Side-chain swaps in a minibinder against a YlbF family regulator

A phenylalanine stood out on a YlbF family regulator from a Spirochaetota bacterium, lying where the second and third helices of a 78-residue minibinder both met this target.

Target sequence: MSDIEDIKQKAYELANSIAEHPVATRYFSLLQQMNEDEEALQLLSRLVEHGKKLNQKMESGEIDIENDPVSVELREALIEKPLVKEFVTAQNEYLGLIKEIMEILHHRLNP

Starting binder: EEEEEEEEEEKIEEKAEELAEALVRHVRKSGGDGGVFALIKEVLFLIQAQVASRHGGSKEVAEIVPYFFYRLYLIFFS

The predicted pose of the binder on its target:
């Protein structure tokens, strides 16, 4: 088995282990529910877009989140669609798991 | 449930270390050429695609997951 083939086999084994973790199962279950709910998908899209704008404004120091009208509107919409909050929470937990894996790889590749 | 998560996390860490070792061996043989970054990117994409495939196999799911792995790649390897 070549080095490249061995690497790909190890990647496959790691991926299967990730897929079996309960954090991954919960994330992908909620993702499926999101994909079946167009309003939830539209709200998520608005949150991502607005989050990018807020991040730019926070870097410049020009933001008052409590009085930002788009932030207020989105907060109200999230109350009406709790699935989106549940999904974002599960996504953050899944990304936390992925980050831990990436830290292992980074440490070994950059001693 | 918490006990199961601990066991699954330990399994993940073991497999991540095995992958890292295989990558290190390849990097040492190749002398650190610029192709190493492309290989790492491909490996991370393969991981994301396989995880998504295990949980649905839909193209929509596969697109979302690779994007998040790619963003993490940029944080750790650029």

Every structure and effect on binding described here was computed, not measured. Swaps were always in the binder, and the residues they touched were the target's. Each variant was built on and compared with the best design so far.

The first variant swapped E to S at position 9, I to V at 12, A to S at 16 and L to M at 72. E9 had sat near the like-charged E100, I12 against a patch including I18 and I101, A16 against L14 and I104, and L72 against I98. I read the prediction as a gain for binding, and all four were carried forward. S9 hydrogen-bonded to H21 and M72 extended to L95, K99 and M102, while V12 and S16 touched less. Relieved repulsion and methionine's reach may have helped, but no swap could be credited alone.

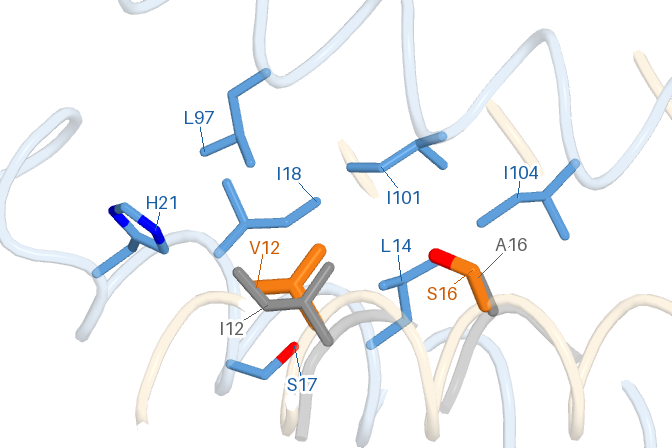
I to V at 12 and A to S at 16, with old side chains gray, new ones orange and target residues, including L14, I18 and I104, blue. Only one of the repeated predictions is pictured each time, with dashes for its possible hydrogen bonds; the discussion ignores those that don't recur across predictions.

Next came V to A at position 51, where valine had touched A15, I18 and that phenylalanine, F28. With this swap, the binder was predicted to bind less avidly, so valine stayed. Alanine kept only I18, probably underfilling a hydrophobic patch.

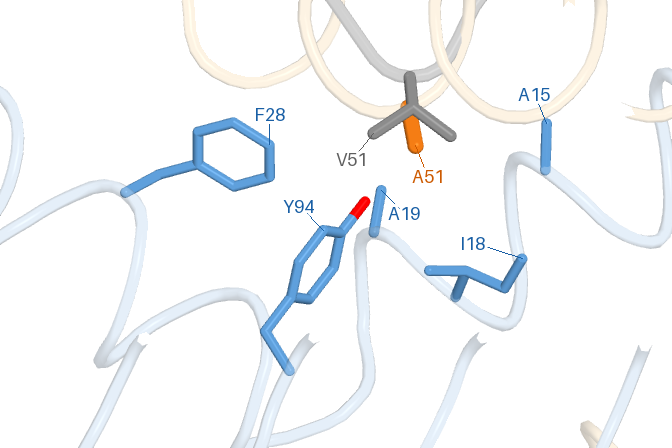
V to A at 51, beside target A15, I18 and F28.

E to Q at position 18 replaced a glutamate that paired with K10 but lay near the target's E13. The complex was expected to form about as readily, and the swap was dropped. Glutamine still touched K10; losing attraction and repulsion together may have evened out.

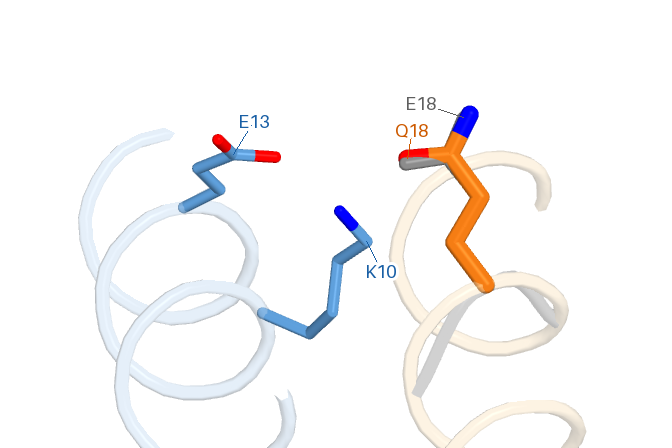
E to Q at 18, beside target K10 and E13.

Another variant combined E to T at position 5, E to R at 8, I to W at 47 and V to L at 51. Both glutamates had touched H21, I47 had met A11 and A15, and V51 had covered its hydrophobic patch. When these went in, predicted affinity fell sharply, and none was kept. R8 paired with E20 and W47 reached across to I98, I101 and M102, but the binder's R54 lost E20 and its H55 lost A19. The added bulk may have unseated the second helix.

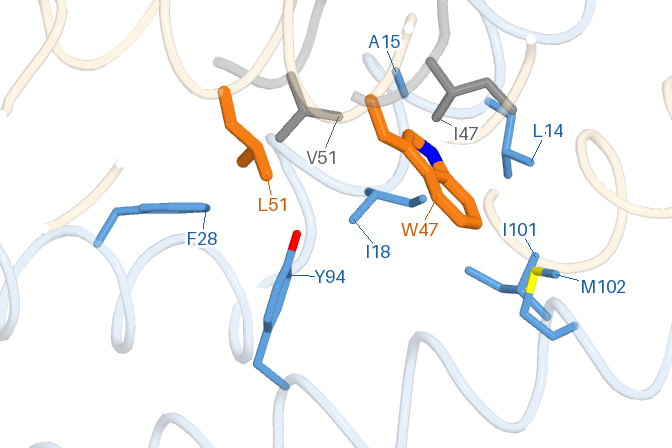
I to W at 47 and V to L at 51, among target A15, I18, F28 and M102.

I to Y at position 40 changed a residue resting on L109. As modelled, this was a non-event for binding, and isoleucine stayed. Tyrosine added L105 and a hydrogen bond to H106, perhaps offset by packing lost along the binder's third helix.

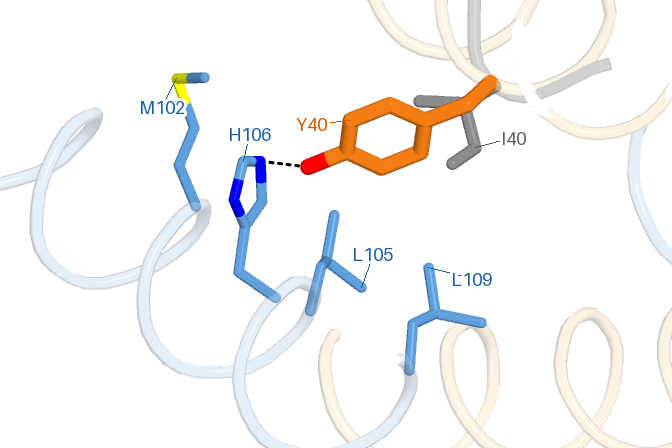
I to Y at 40, beside target L105, H106 and L109.

Then came E to K at position 17, E to T at 18, E to R at 21 and F to L at 69. The glutamates had met I104, K10 and R108 respectively, and F69 had touched I98 and M102. The prediction had this binder holding on much as before, and it was set aside. K17 and R21 faced the positive R108, and L69 had no stable partner. The contacts did not explain why this cost so little.

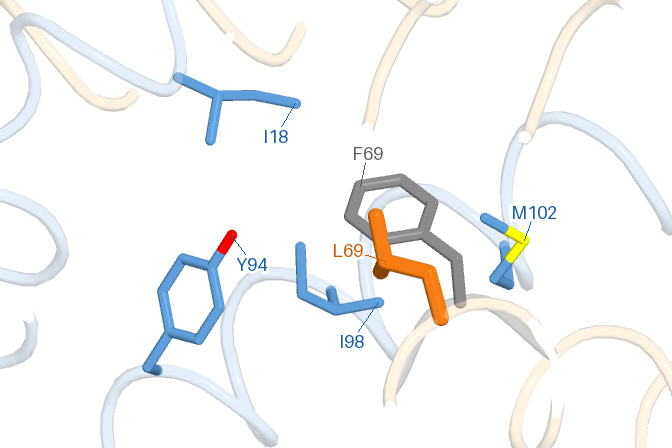
F to L at 69, near target I98 and M102.

E to A at position 5 removed a side chain that touched H21 and paired with R26. The modelled complex formed about as readily, so glutamate stayed. Alanine only grazed H21 and P22, suggesting that the salt bridge was dispensable.

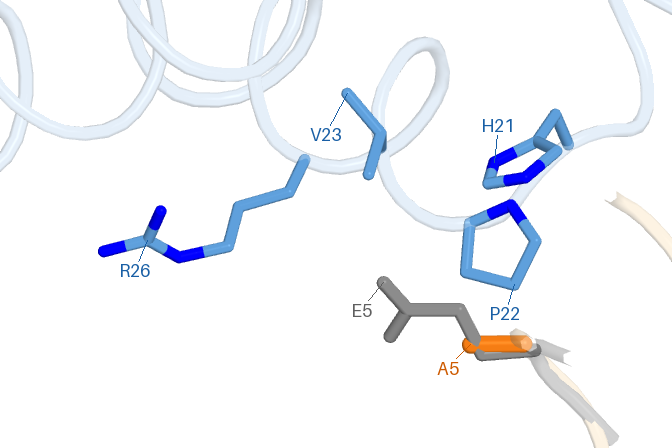
E to A at 5, near target H21, P22 and R26.

The next variant swapped E to G at position 21, V to I at 43, L to F at 46 and R to K at 54. E21 had paired with R108, V43 had brushed I7 and A11, L46 had touched K8, and R54 had engaged N16, A19 and E20. With these in place, computed affinity held, and none was adopted. The salt bridges to R108 and E20 disappeared, but I43 settled against I7 and F46 against A11 and Y12, possibly compensating.

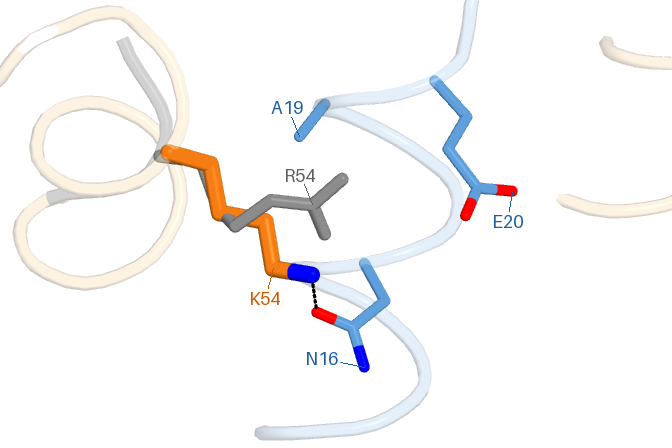
R to K at 54, beside target N16, A19 and E20.

S to N at position 9 came with E to D at 18, K to E at 29 and E to D at 60. The old residues had met H21, K10, D3 and N35 respectively. I took the prediction as no real change in binding, and the set was dropped. N9 preserved the hydrogen bond, while E29 faced D3 with a like charge, apparently tolerable at the interface's edge.

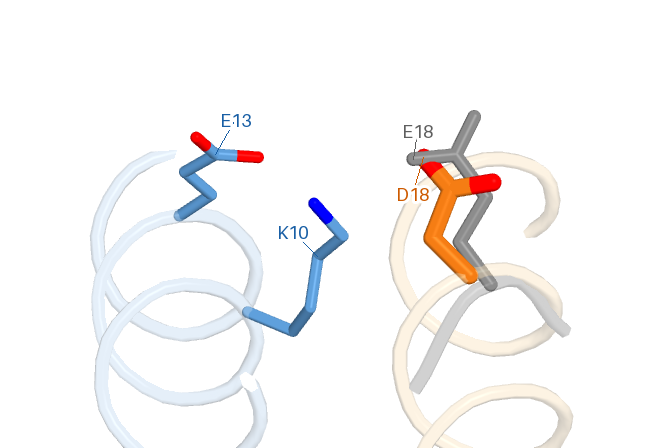
E to D at 18, beside target K10 and E13.

F to T at position 77 removed a ring lying on L105, H106 and L109. The binder was expected to bind about as avidly, and phenylalanine stayed. Threonine made no lasting contact, but the binder's F76 took over L105 and L109, which probably covered the loss.

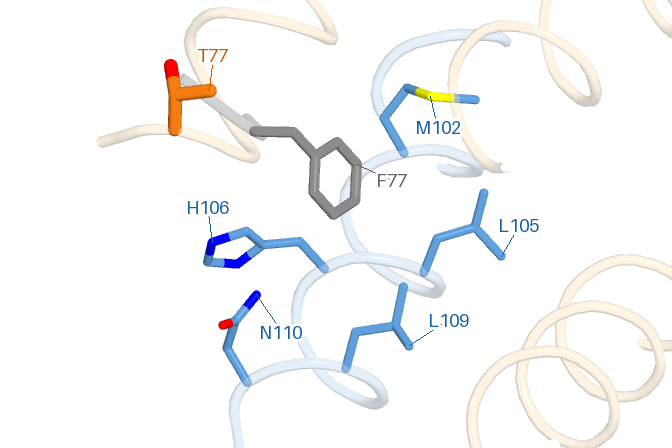
F to T at 77, near target L105, H106 and L109.

Another variant joined S to N at position 9, I to F at 47, E to Q at 60 and F to N at 76. S9 had bonded to H21, I47 had touched A11 and A15, E60 had met N35, and F76 had spanned K99, M102, E103 and H106. The complex was predicted to form far less readily, and the set was discarded. N76 lost that whole patch, and F47 shifted toward L14 and I18. Either could have been responsible, since changes at 9 and 60 had been tolerated earlier.

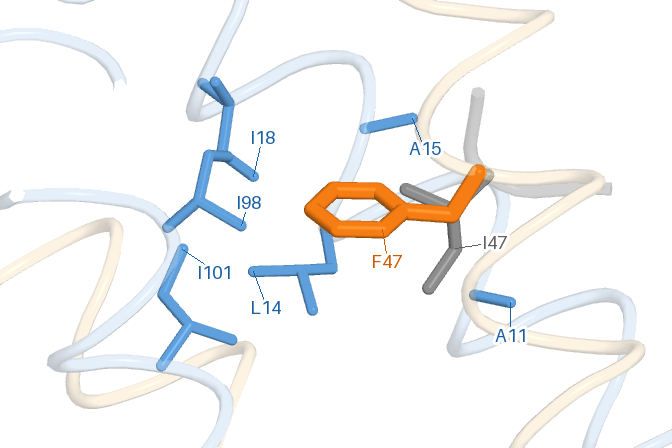
I to F at 47, among target A11, L14, A15 and I18.

Next were S to E at position 9, H to Y at 26, Q to E at 50 and V to T at 51. S9 had bonded to H21 and Q50 to N16, H26 had touched D3, I4 and I7, and V51 had met A15, I18 and F28. When these went in, modelled affinity fell, so none was kept. Both hydrogen bonds vanished, E9 again approached E100, and T51 brought a hydroxyl into hydrophobic surroundings, all plausible costs.

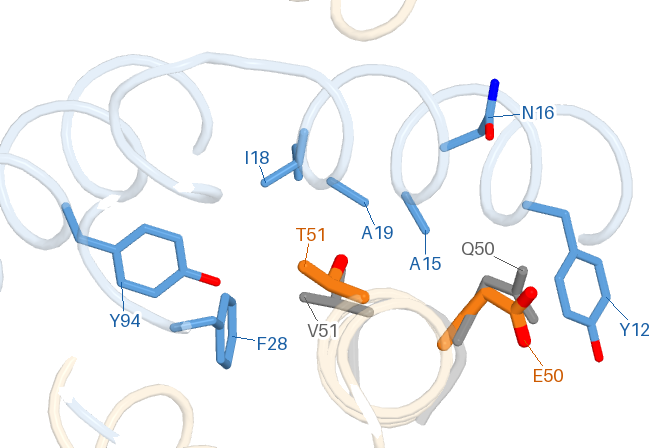
V to T at 51 and Q to E at 50, beside target Y12, N16, I18 and F28.

E to D at position 60, by itself, shortened a side chain touching N35. By my reading, predicted binding was essentially unmoved, and glutamate stayed. Aspartate scarcely reached N35, so that contact probably mattered little.

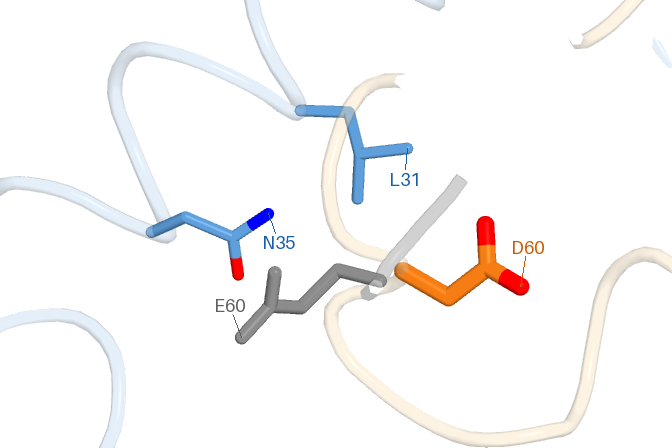
E to D at 60, near target L31 and N35.

A further variant swapped E to V at position 5, V to D at 12, L to I at 19 and V to S at 51. E5 had paired with R26, V12 had touched S17, I18 and I101, L19 had met I7, K10, A11 and L105, and V51 had lain against the F28 patch. This binder was predicted to bind far less avidly and was discarded. It could not be placed reliably, leaving its contacts unknown. Burying aspartate and serine in hydrophobic sites was a plausible cause.

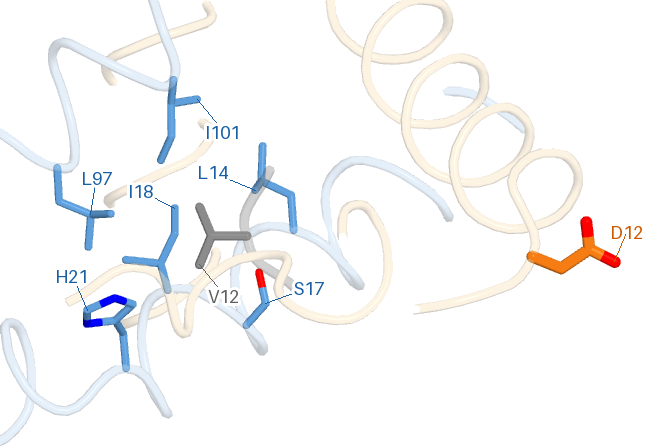
V to D at 12, laid onto the earlier design's pose near target S17, I18 and I101.

V to L at position 12 accompanied E to L at 13, K to M at 15 and L to E at 23. V12 had sat by I18 and I101, the binder's E13 had touched I104, K15 had paired with the target's E13, and L23 had bridged I7 and L109. The computed complex formed much less readily, and the swaps were dropped. The binder shifted, L12 reached H21 and L97, M15 lacked the salt bridge, and E23 lost L109. A charge at hydrophobic position 23 was a likely contributor, though untested alone.

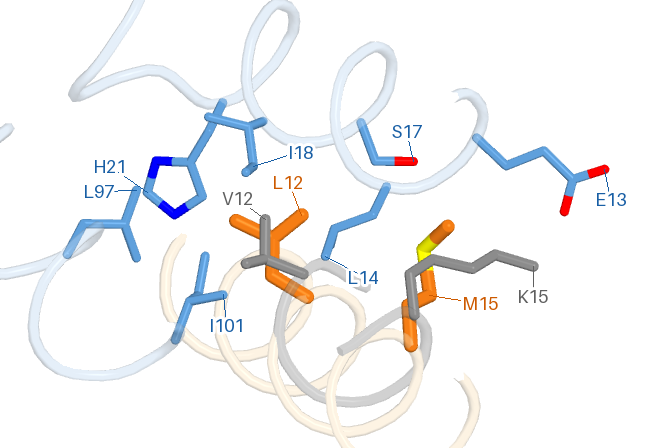
V to L at 12 and K to M at 15, beside target E13, S17, H21 and L97.

K to Y at position 15 replaced the lysine that touched the target's L14 and paired with its E13. With tyrosine in, predicted affinity held, and lysine stayed. The ring lay along target E13, L14 and S17, perhaps trading charge pairing for packing.

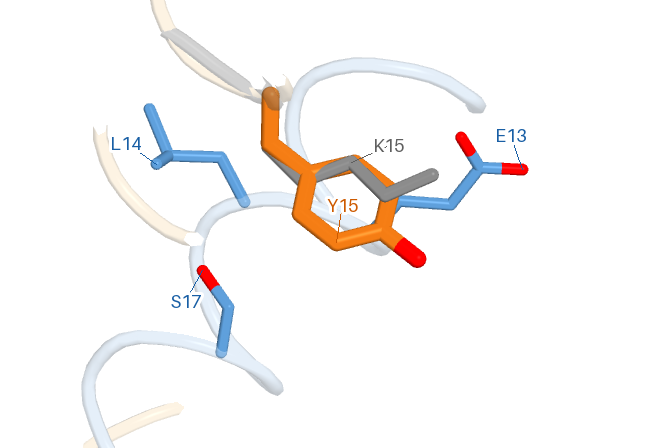
K to Y at 15, beside target E13, L14 and S17.

V to Y at position 24 enlarged a residue touching R108. I saw little consequence for modelled binding, and valine stayed. Tyrosine still met only R108, so its extra bulk apparently went unused.

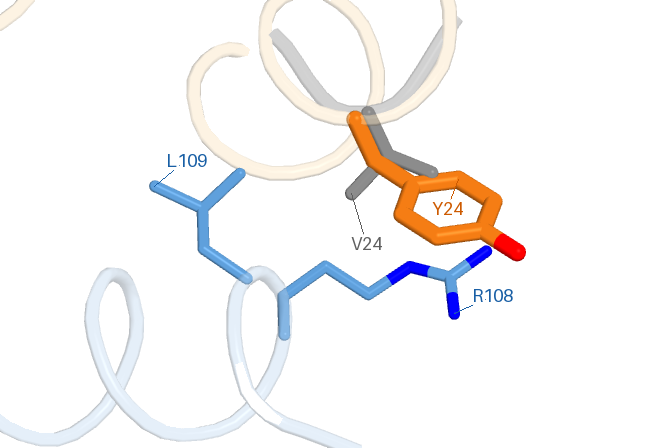
V to Y at 24, near target R108 and L109.

Q to L at position 48 replaced a glutamine with no consistent target partner. With leucine, the binder was predicted to bind more avidly, and the swap was kept. L48 rested on I98, although the binder's F69 lost that contact. A nonpolar side chain probably suited this hydrophobic surface better than an amide.

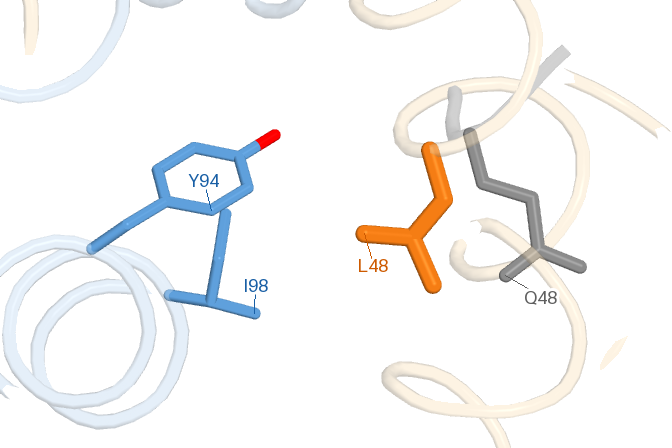
Q to L at 48, beside target Y94 and I98.

That variant, carrying S9, V12, S16, L48 and M72, was the best overall, with a confidently modelled interface and better predicted binding than the start.

Final binder: EEEEEEEESEKVEEKSEELAEALVRHVRKSGGDGGVFALIKEVLFLILAQVASRHGGSKEVAEIVPYFFYRMYLIFFS

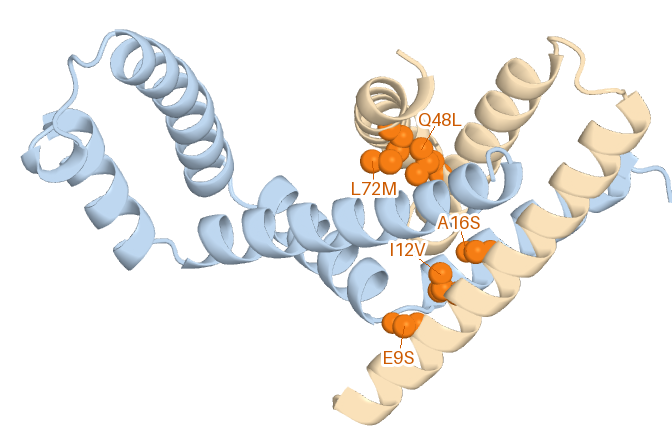
The final complex, with the target pale blue, the binder pale orange and side chains differing from the start as orange spheres.

For this target, the predictions favored a closely fitted hydrophobic core: valine at binder position 51 against target I18 and F28, and leucine at 48 against I98. Grouped swaps suggested, less firmly, keeping aliphatic residues at 12, 19, 23 and 47, methionine at 72, phenylalanine at 76, and a neutral hydrogen-bonding residue at 9 for target H21. Outlying salt bridges appeared negotiable. The predictions argued against shrinking position 51 and, more tentatively, against aromatic bulk at 47, acids at 9, 12 or 23, and polar side chains at 51 or 76.